Engineer: The target is a bacterial sugar ABC transporter protein, possibly a single domain of it: MIYSVECSYSDPASEAEWNDFYSRQKLPALVSVRGFFSSQRFKALSAGCPVYLALHSIGHADVLNSADYREKGGGNFARWQPYISDWHRNVYDGTPAAPAVSMDQYLVISAVGPAPLLQLGLTPQSLQAVALDRSPAQRWLATLPGSHAPSPVALPPGVYLYAPMAPQLTPAAT

The starting design is an antibody Fv: VH: QVQLVQSGAEVKKPGASVKVSCKAFGYTFTDYLIHWVRQAPGQGLEWVGWIFPKVANTRYAQKFQGRVTMTRDTSISTAYMELSRLRSDDTAVYYCARNLKEEDYALASWGQGTMVTVSS VL: DIQMTQSPSSVSASVGDRVTIACQASQYVDDEVNWYQQRPGKAPQLLIYKASSLQSGVPSRFSGSGSGTDFTLTINSLQPEDFATYYCQQSYLFTSTFGGGTKLEIK

Backbone model:
């Protein structure tokens, strides 16, 4: 299953500090939770979507209610919390793991069906929301070679391009 | 001294809108959240949402999503809550409240409350 | 939204008694639970924040405990001014929710 966390950030002066906290402290703590298998953060290249995305591979939705999650990863964003907007959390079924997106690739996400991804020559992964916000109810994901990325403005509404912020983390690194 | 002073009582008909104001004194208005909490007669406290005046970010309780809008005017240190498509069960005292500290979201300072009555 | 279940809904007690009020969150809220006292016709007042920290000016007969999902407010040696309604509130992760309240009445 994929645990998906989306948000945007409203203060340019503290945004770098917040991203450093999220990527260097919060993300490693989350991937260390029993039942988390990978975590990766992304930044949008498209407009009209949340600017930041985190994708986690988890074994089951109940991991988010576990004692281990509470102790290691289930915290608020502390003093940065009021600056966060576009906050959305979903658990998606349809694949055992989030794709590992290398630094020379992109993630493409559709909420409007698989056809735009198929037209790009990609193989969409179909996702169904099963817990938390359940909105959007369905999504489609694919990875795209960096040298072949379309302009974000050439993508139809509901199809968004994301760049990885760092390589995918796994629990073995902790 | 932190002080929150709210606008006066309002009487509205079903289907109308109401806008309650909350003027802040004694602190830097943009550094703290302003929460809105309501209480129907004889009932408990119900959180409506918050606004962060510095950047105008908001969060609303699910129940009010689509009917409530929170805004502010930083030049006069005033927050606003507007509730639309009023129903008789929106009759309540509406409080504004400020959080305790930048990183602590307990509601330490409260306005005096604004009675909103919705009746035909 | 996180649900806060507060119990009991009312309690009758005498001056000098010890009273315990419970609050349970529907999901993990760490220590981000706050307690309020409300007297009739007045705005609520903060008693306890971060589950166990006493707000300035609040008498030491008030104490709070808990973490995760289960929280308690304890009032030792009730005074006449303590007969009021008490609310718990979670303030975890962008949202806030109040418990249903506990009315503390003189017996």
């Amino acid at each position: 299953m994929i645990y998906s966390v989306e948000c945007s950030y409203s203060d340019p002066a503290s945004e770098a500090e917040w991203n450093d906290f999220y990527s260097r402290q919060k993300l490693p703590a989350l991937v260390s939770v029993r039942g988390f298998f990978s975590s990766q953060r992304f930044k949008a290249l498209s407009a009209g979507c949340p600017v930041y995305l985190a994708l986690h591979s988890i074994g089951h939705a109940d991991v988010l209610n576990s004692a281990d999650y509470r102790e290691k990863g289930g915290g608020n964003f502390a003093r940065w919390q009021p600056y966060i907007s576009d906050w959305h959390r979903n658990v998606y079924d349809g694949t055992p793991a989030a794709p590992a997106v290398s630094m020379d690739q992109y993630l493409v996400i559709s909420a409007v069906g698989p056809a735009p991804l198929l037209q790009l020559g990609l193989t969409p992964q179909s996702l169904q929301a099963v817990a938390l916000d359940r909105s959007p109810a369905q999504r489609w994901l694919a990875t795209l070679p960096g040298s072949h990325a379309p302009s974000p403005v050439a993508l139809p509404p509901g199809v968004y391009l994301y760049a990885p912020m760092a390589p995918q983390l796994t629990p073995a690194a902790t | 001294q932190v002080q929150l002073v709210q606008s006066g009582a309002e009487v509205k008909k079903p289907g109308a809108s109401v806008k309650v104001s909350c003027k802040a004194f004694g602190y830097t208005f943009t550094d703290y959240l302003i929460h809105w909490v309501r209480q129907a007669p004889g009932q408990g406290l119900e959180w409506v949402g918050w606004i962060f005046p510095k950047v105008a970010n908001t969060r609303y309780a699910q129940k009010f999503q689509g009917r409530v809008t929170m805004t502010r005017d930083t030049s006069i240190s005033t927050a606003y809550m507007e509730l639309s498509r009023l129903r008789s069960d929106d009759t309540a005292v509406y409080y504004c409240a400020r959080n305790l500290k930048e990183e602590d979201y307990a509601l330490a300072s409260w306005g005096q409350g604004t009675m909103v009555t919705v009746s035909s | 939204d996180i649900q806060m279940t507060q119990s009991p809904s009312s309690v009758s007690a005498s001056v000098g008694d010890r009273v315990t009020i419970a609050c349970q969150a529907s999901q993990y809220v760490d220590d981000e639970v706050n307690w309020y006292q409300q007297r009739p016709g007045k705005a609520p007042q903060l008693l306890i924040y971060k589950a166990s920290s006493l707000q300035s000016g609040v008498p030491s007969r008030f104490s709070g405990s808990g973490s995760g999902t289960d929280f308690t407010l304890t009032i030792n040696s009730l005074q006449p001014e303590d007969f009021a309604t008490y609310y718990c509130q979670q303030s975890y992760l962008f949202t806030s929710t109040f418990g249903g309240g506990t009315k503390l009445e003189i017996k």

How does it sit?

Analyst: All structures and outcomes here are computed, not measured, and may be mistaken. Numbering runs sequentially along each chain, and residues without a VH or VL label are the target's.

VH gathers around P82 and Y83, in a target helix. VH L33 touches P82, VH F52 covers both, VH K54 hydrogen-bonds to Y83, and VH V55 rests against S10 and Y83. VH N57 hydrogen-bonds to S10 and the backbone of P82 and Y83. VH E103 meets R79, while VH Y105 reaches A78, Q81 and P82.

VL Y28 lies against R70, and VL Y92 hydrogen-bonds to the G74 backbone. VL L93 touches G75 and W87, and VL F94 sits among Q81, I84 and W87.

Engineer: What happens with VH F52→M and VL F94→N together?

Analyst: The pair is predicted to diminish binding sharply. One ring covers P82 and Y83, the other Q81, I84 and W87, and without them no reliable pose emerges. Flexible methionine and polar asparagine may cover these surfaces poorly, but their effects cannot be separated.

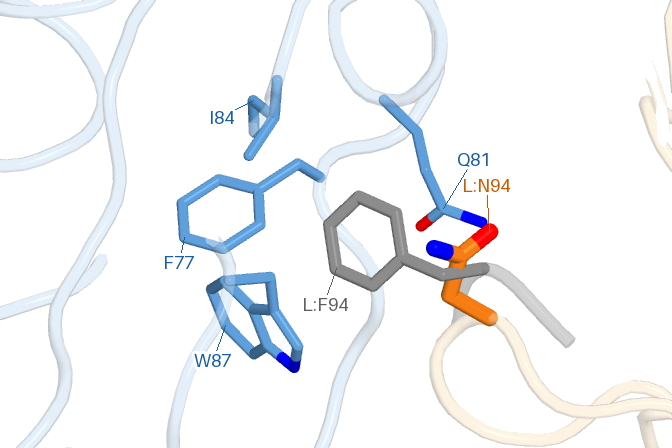
VL F94→N overlaid on the earlier pose near Q81, I84 and W87, with the old side chain gray, the new one orange and target residues blue. Only one of the repeated predictions is pictured each time, with dashes for its possible hydrogen bonds; the discussion ignores those that don't recur across predictions.

Engineer: And VL F94→R alone, in CDR-L3?

Analyst: The calculation strongly disfavors it and cannot place the variant with confidence. Phenylalanine's neighbors I84 and W87 are hydrophobic, so a charged side chain probably suits them badly.

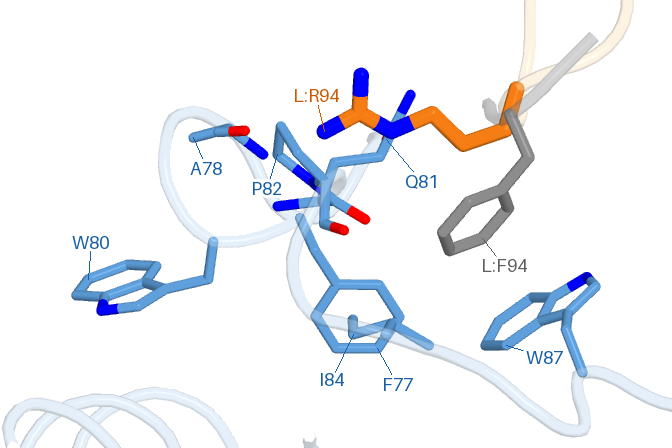
VL F94→R overlaid on the earlier pose near F77, Q81, I84 and W87.

Engineer: What about VH K54→N, in CDR-H2?

Analyst: That is expected to hurt. Lysine both lies along Y83 and hydrogen-bonds to it. Asparagine may be too short to do both, though there is no dependable pose to check.

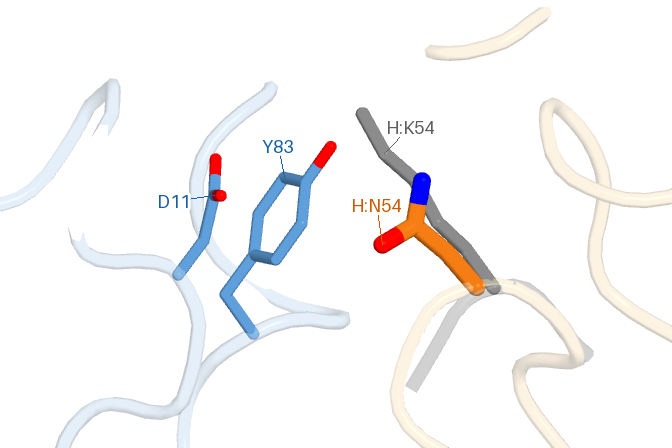
VH K54→N with target D11 and Y83.

Engineer: Next door, VH V55→H?

Analyst: Predicted binding diminishes greatly. Valine fits against S10 and Y83, where a larger, more polar ring may lack room. The variant's placement is uncertain.

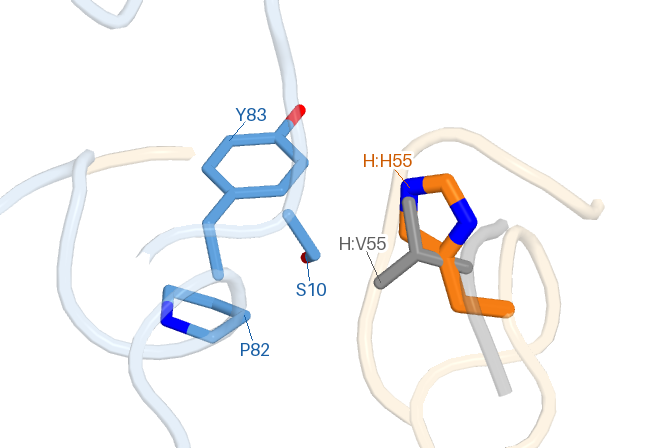
VH V55→H with target S10, P82 and Y83.

Engineer: How does VH E103→Y fare, in CDR-H3?

Analyst: It is predicted to boost binding and becomes the current lead. Both residues pack against R79, so the contacts alone don't explain the gain. An aromatic face may offer arginine a better surface to lie on.

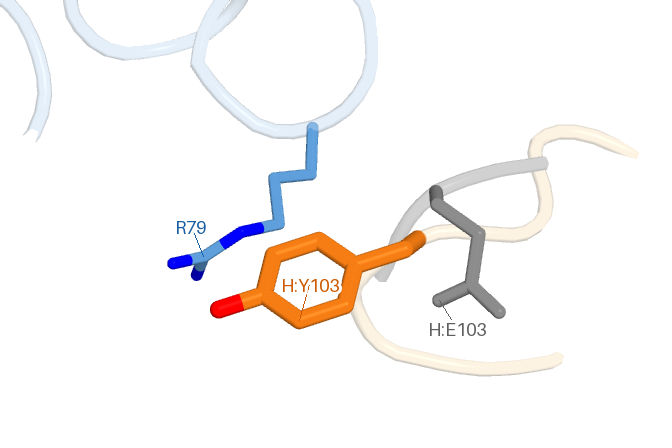
VH E103→Y with target R79.

Engineer: On that lead, what do VH F52→Y and VL F94→V do?

Analyst: Together they are expected to hurt badly, and no trustworthy pose results. The added hydroxyl could crowd P82 and Y83, or valine could leave a gap by I84 and W87. Either or both may be responsible.

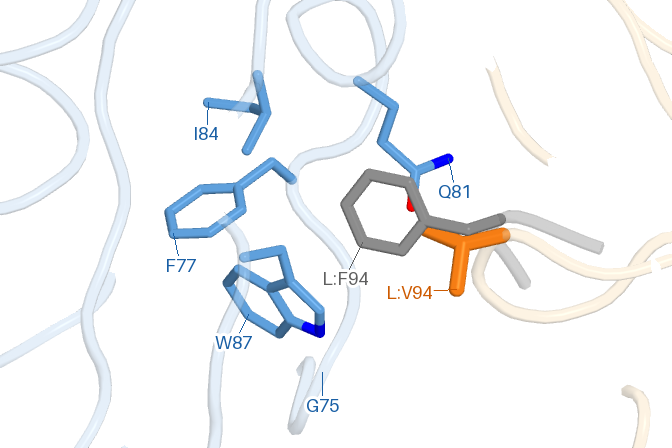
VL F94→V overlaid on the earlier pose near F77, Q81, I84 and W87.

Engineer: What about VH K54→T?

Analyst: It is heavily disfavored by the calculation, with no clear docking arrangement. Like asparagine, threonine can hydrogen-bond but lacks lysine's length, which suggests that reach along Y83 matters.

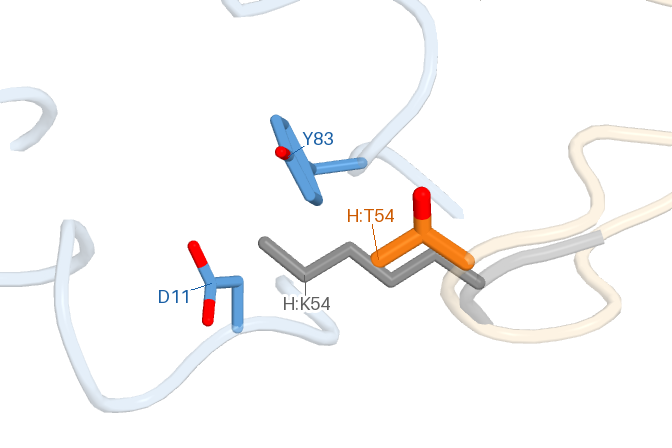
VH K54→T with target D11 and Y83.

Engineer: And VH Y105→L, in CDR-H3?

Analyst: This mutation is predicted to diminish binding. Tyrosine touches P82 in the current lead, whereas leucine, perhaps too short, keeps no lasting contact. VL F94 also shifts from I84 and W87 onto P82.

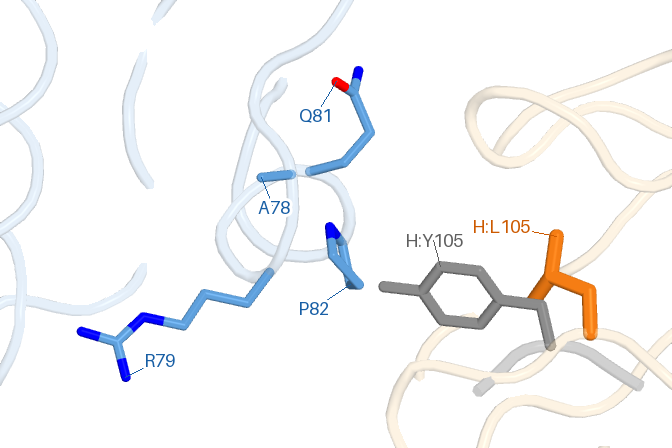
VH Y105→L with target A78, R79, Q81 and P82.

Engineer: What does VH V55→K do?

Analyst: It is expected to hurt severely, leaving the pose unresolved. As with histidine, a bigger polar residue replaces valine against S10 and Y83, so this spot seems to prefer something compact and nonpolar.

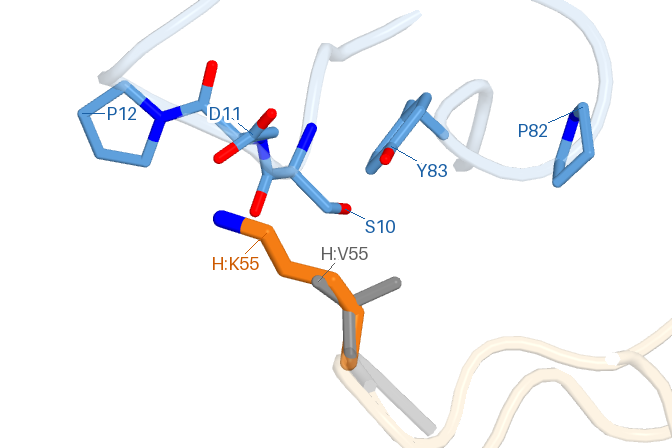
VH V55→K overlaid on the earlier pose near S10, D11 and Y83.

Engineer: How about VL Y92→D with VL L93→F, in CDR-L3?

Analyst: The calculation favors the pair, and both join the current lead. Beforehand, these positions only graze the target. Now VL D92 forms a salt bridge with R70, and VL F93 packs against Q81 and I84. VL Y28 gains contact with A67 and a hydrogen bond to E71, VL F94 trades I84 for G75, and VH Y105 leaves P82. Charge pairing and a broader ring are plausible contributors, but neither is isolated.

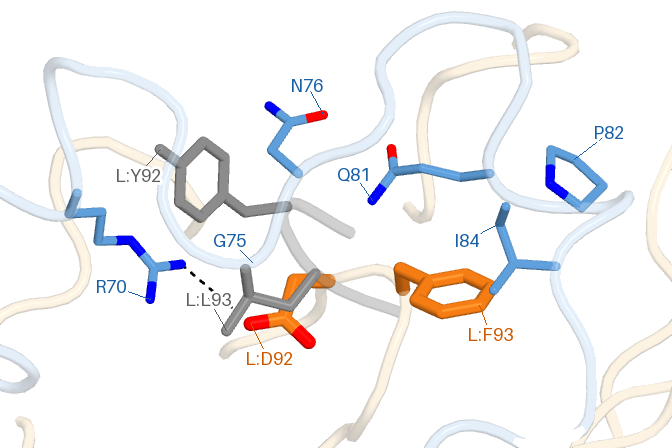
VL Y92→D and VL L93→F with target R70, G75, N76, Q81 and I84.

Engineer: And VH L33→Y, in CDR-H1?

Analyst: It is predicted to boost binding greatly and is carried forward. Tyrosine touches P82 as leucine does, but aromatic rings often stack well on proline. Elsewhere, R70 gains hydrogen bonds to the backbones of VL V29 and VL S91, plus packing from VL F93. The VL D92 salt bridge disappears, as does the packing of VH Y103 on R79 and VL F93 on Q81. The benefit may partly reflect the whole Fv settling differently.

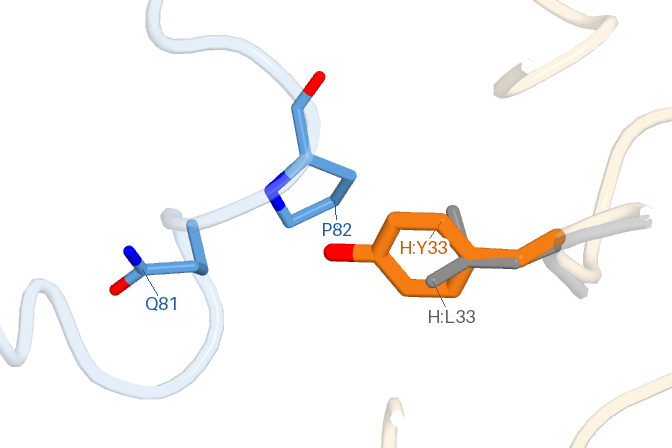
VH L33→Y with target Q81 and P82.

Engineer: What if that position changes again, VH Y33→I?

Analyst: The calculation strongly disfavors it. Isoleucine still touches P82, and the VH Y103 contact and VL D92 salt bridge return. A like-charge encounter between VL D30 and E71 also goes. However, backbone hydrogen bonds from VL S91 to R70 and VL F93 to Q81 are lost. With both leucine and isoleucine trailing tyrosine, hydrophobic contact alone seems insufficient.

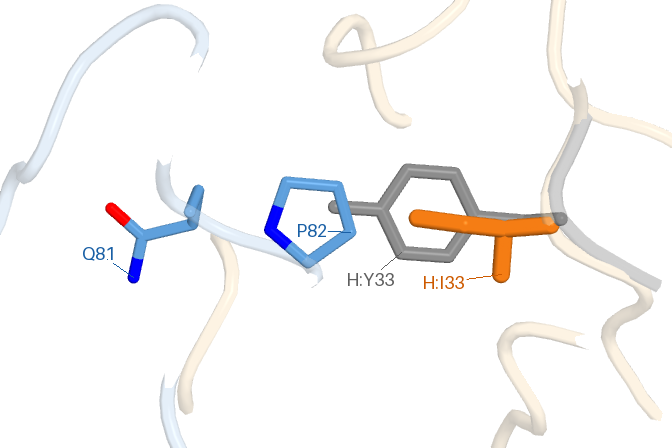
VH Y33→I with target Q81 and P82.

Engineer: And VH Y33→D combined with VH R59→G, in CDR-H2?

Analyst: That combination is expected to hurt greatly and yields no credible pose. It removes both the ring on P82 and the arginine that hydrogen-bonds to the I84 backbone. Either loss could matter.

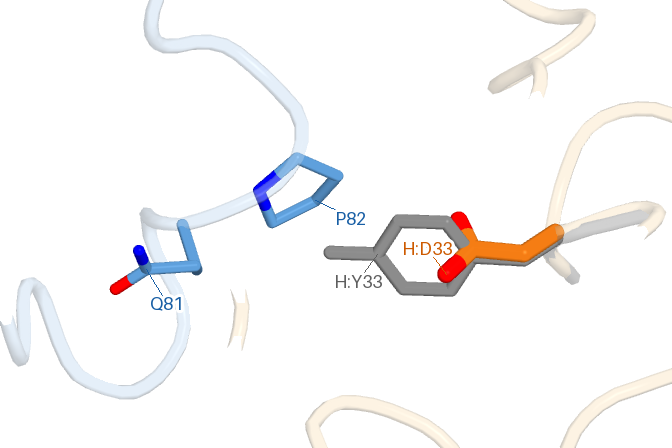
VH Y33→D overlaid on the earlier pose near Q81 and P82.

Engineer: In CDR-L1, what about VL Y28→L?

Analyst: Binding is predicted to diminish steeply. Tyrosine spans A67, R70 and E71, hydrogen-bonding to E71 and making a backbone hydrogen bond with R70. Leucine retains only A67, and VL V29 loses its bond to R70. Both ring and hydroxyl probably contribute along this helix.

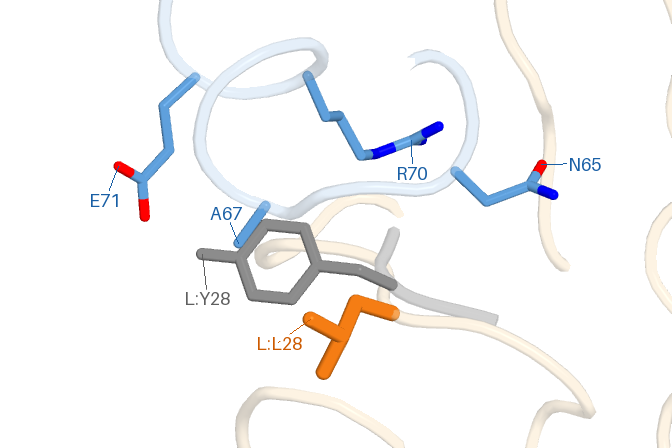
VL Y28→L with target N65, A67, R70 and E71.

Engineer: And VL Y28→R?

Analyst: It is strongly disfavored by the calculation too. Arginine might in principle pair with E71, yet it holds no stable contact, perhaps because R70 repels it. The backbone bonds from VL V29 and VL S91 to R70 also vanish.

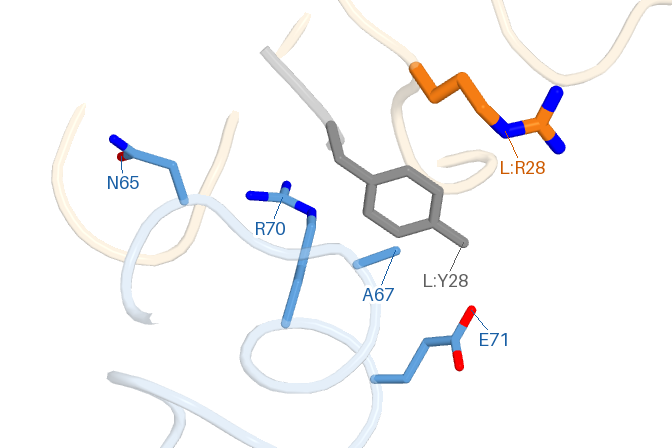
VL Y28→R with target N65, A67, R70 and E71.

Engineer: Which design comes out best overall?

Analyst: The one carrying VH L33→Y, VH E103→Y, VL Y92→D and VL L93→F. It is strongly favored over the start, with a confidently predicted interface. Its sequence is: VH: QVQLVQSGAEVKKPGASVKVSCKAFGYTFTDYYIHWVRQAPGQGLEWVGWIFPKVANTRYAQKFQGRVTMTRDTSISTAYMELSRLRSDDTAVYYCARNLKEYDYALASWGQGTMVTVSS VL: DIQMTQSPSSVSASVGDRVTIACQASQYVDDEVNWYQQRPGKAPQLLIYKASSLQSGVPSRFSGSGSGTDFTLTINSLQPEDFATYYCQQSDFFTSTFGGGTKLEIK

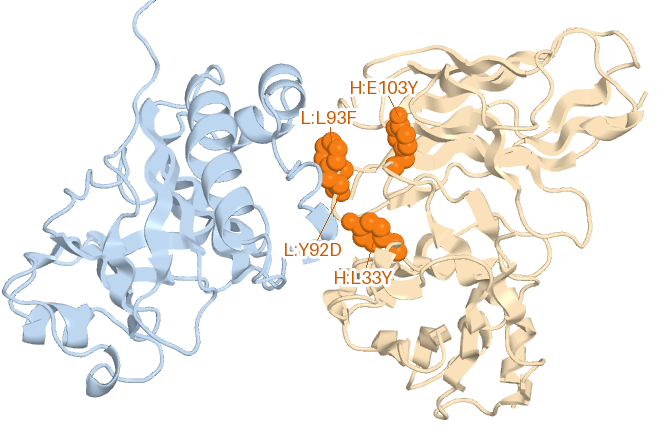
The final complex, with the target pale blue, the binder pale orange and side chains that differ from the start as orange spheres.

Engineer: So what does this target want from a binder?

Analyst: Around P82 and Y83, the predictions favor tyrosine at VH 33, long lysine at VH 54 and compact valine at VH 55. VH F52 adds packing, though it never changes alone, and VH N57 and VH R59 hydrogen-bond to the target backbone.

Along the helix from A67 to E71, they favor tyrosine at VL 28, with nearby backbone groups holding R70. VL F93 and VL F94 provide aromatic cover for the loop from G75 to F77 and for W87. VH Y103 and VL D92 arrive in favored variants, but their contacts do not persist.

The predictions argue against shortening VH K54, putting bulky polar residues at VH 55, charging VL 94, or giving up the tyrosines at VH 33 and VL 28.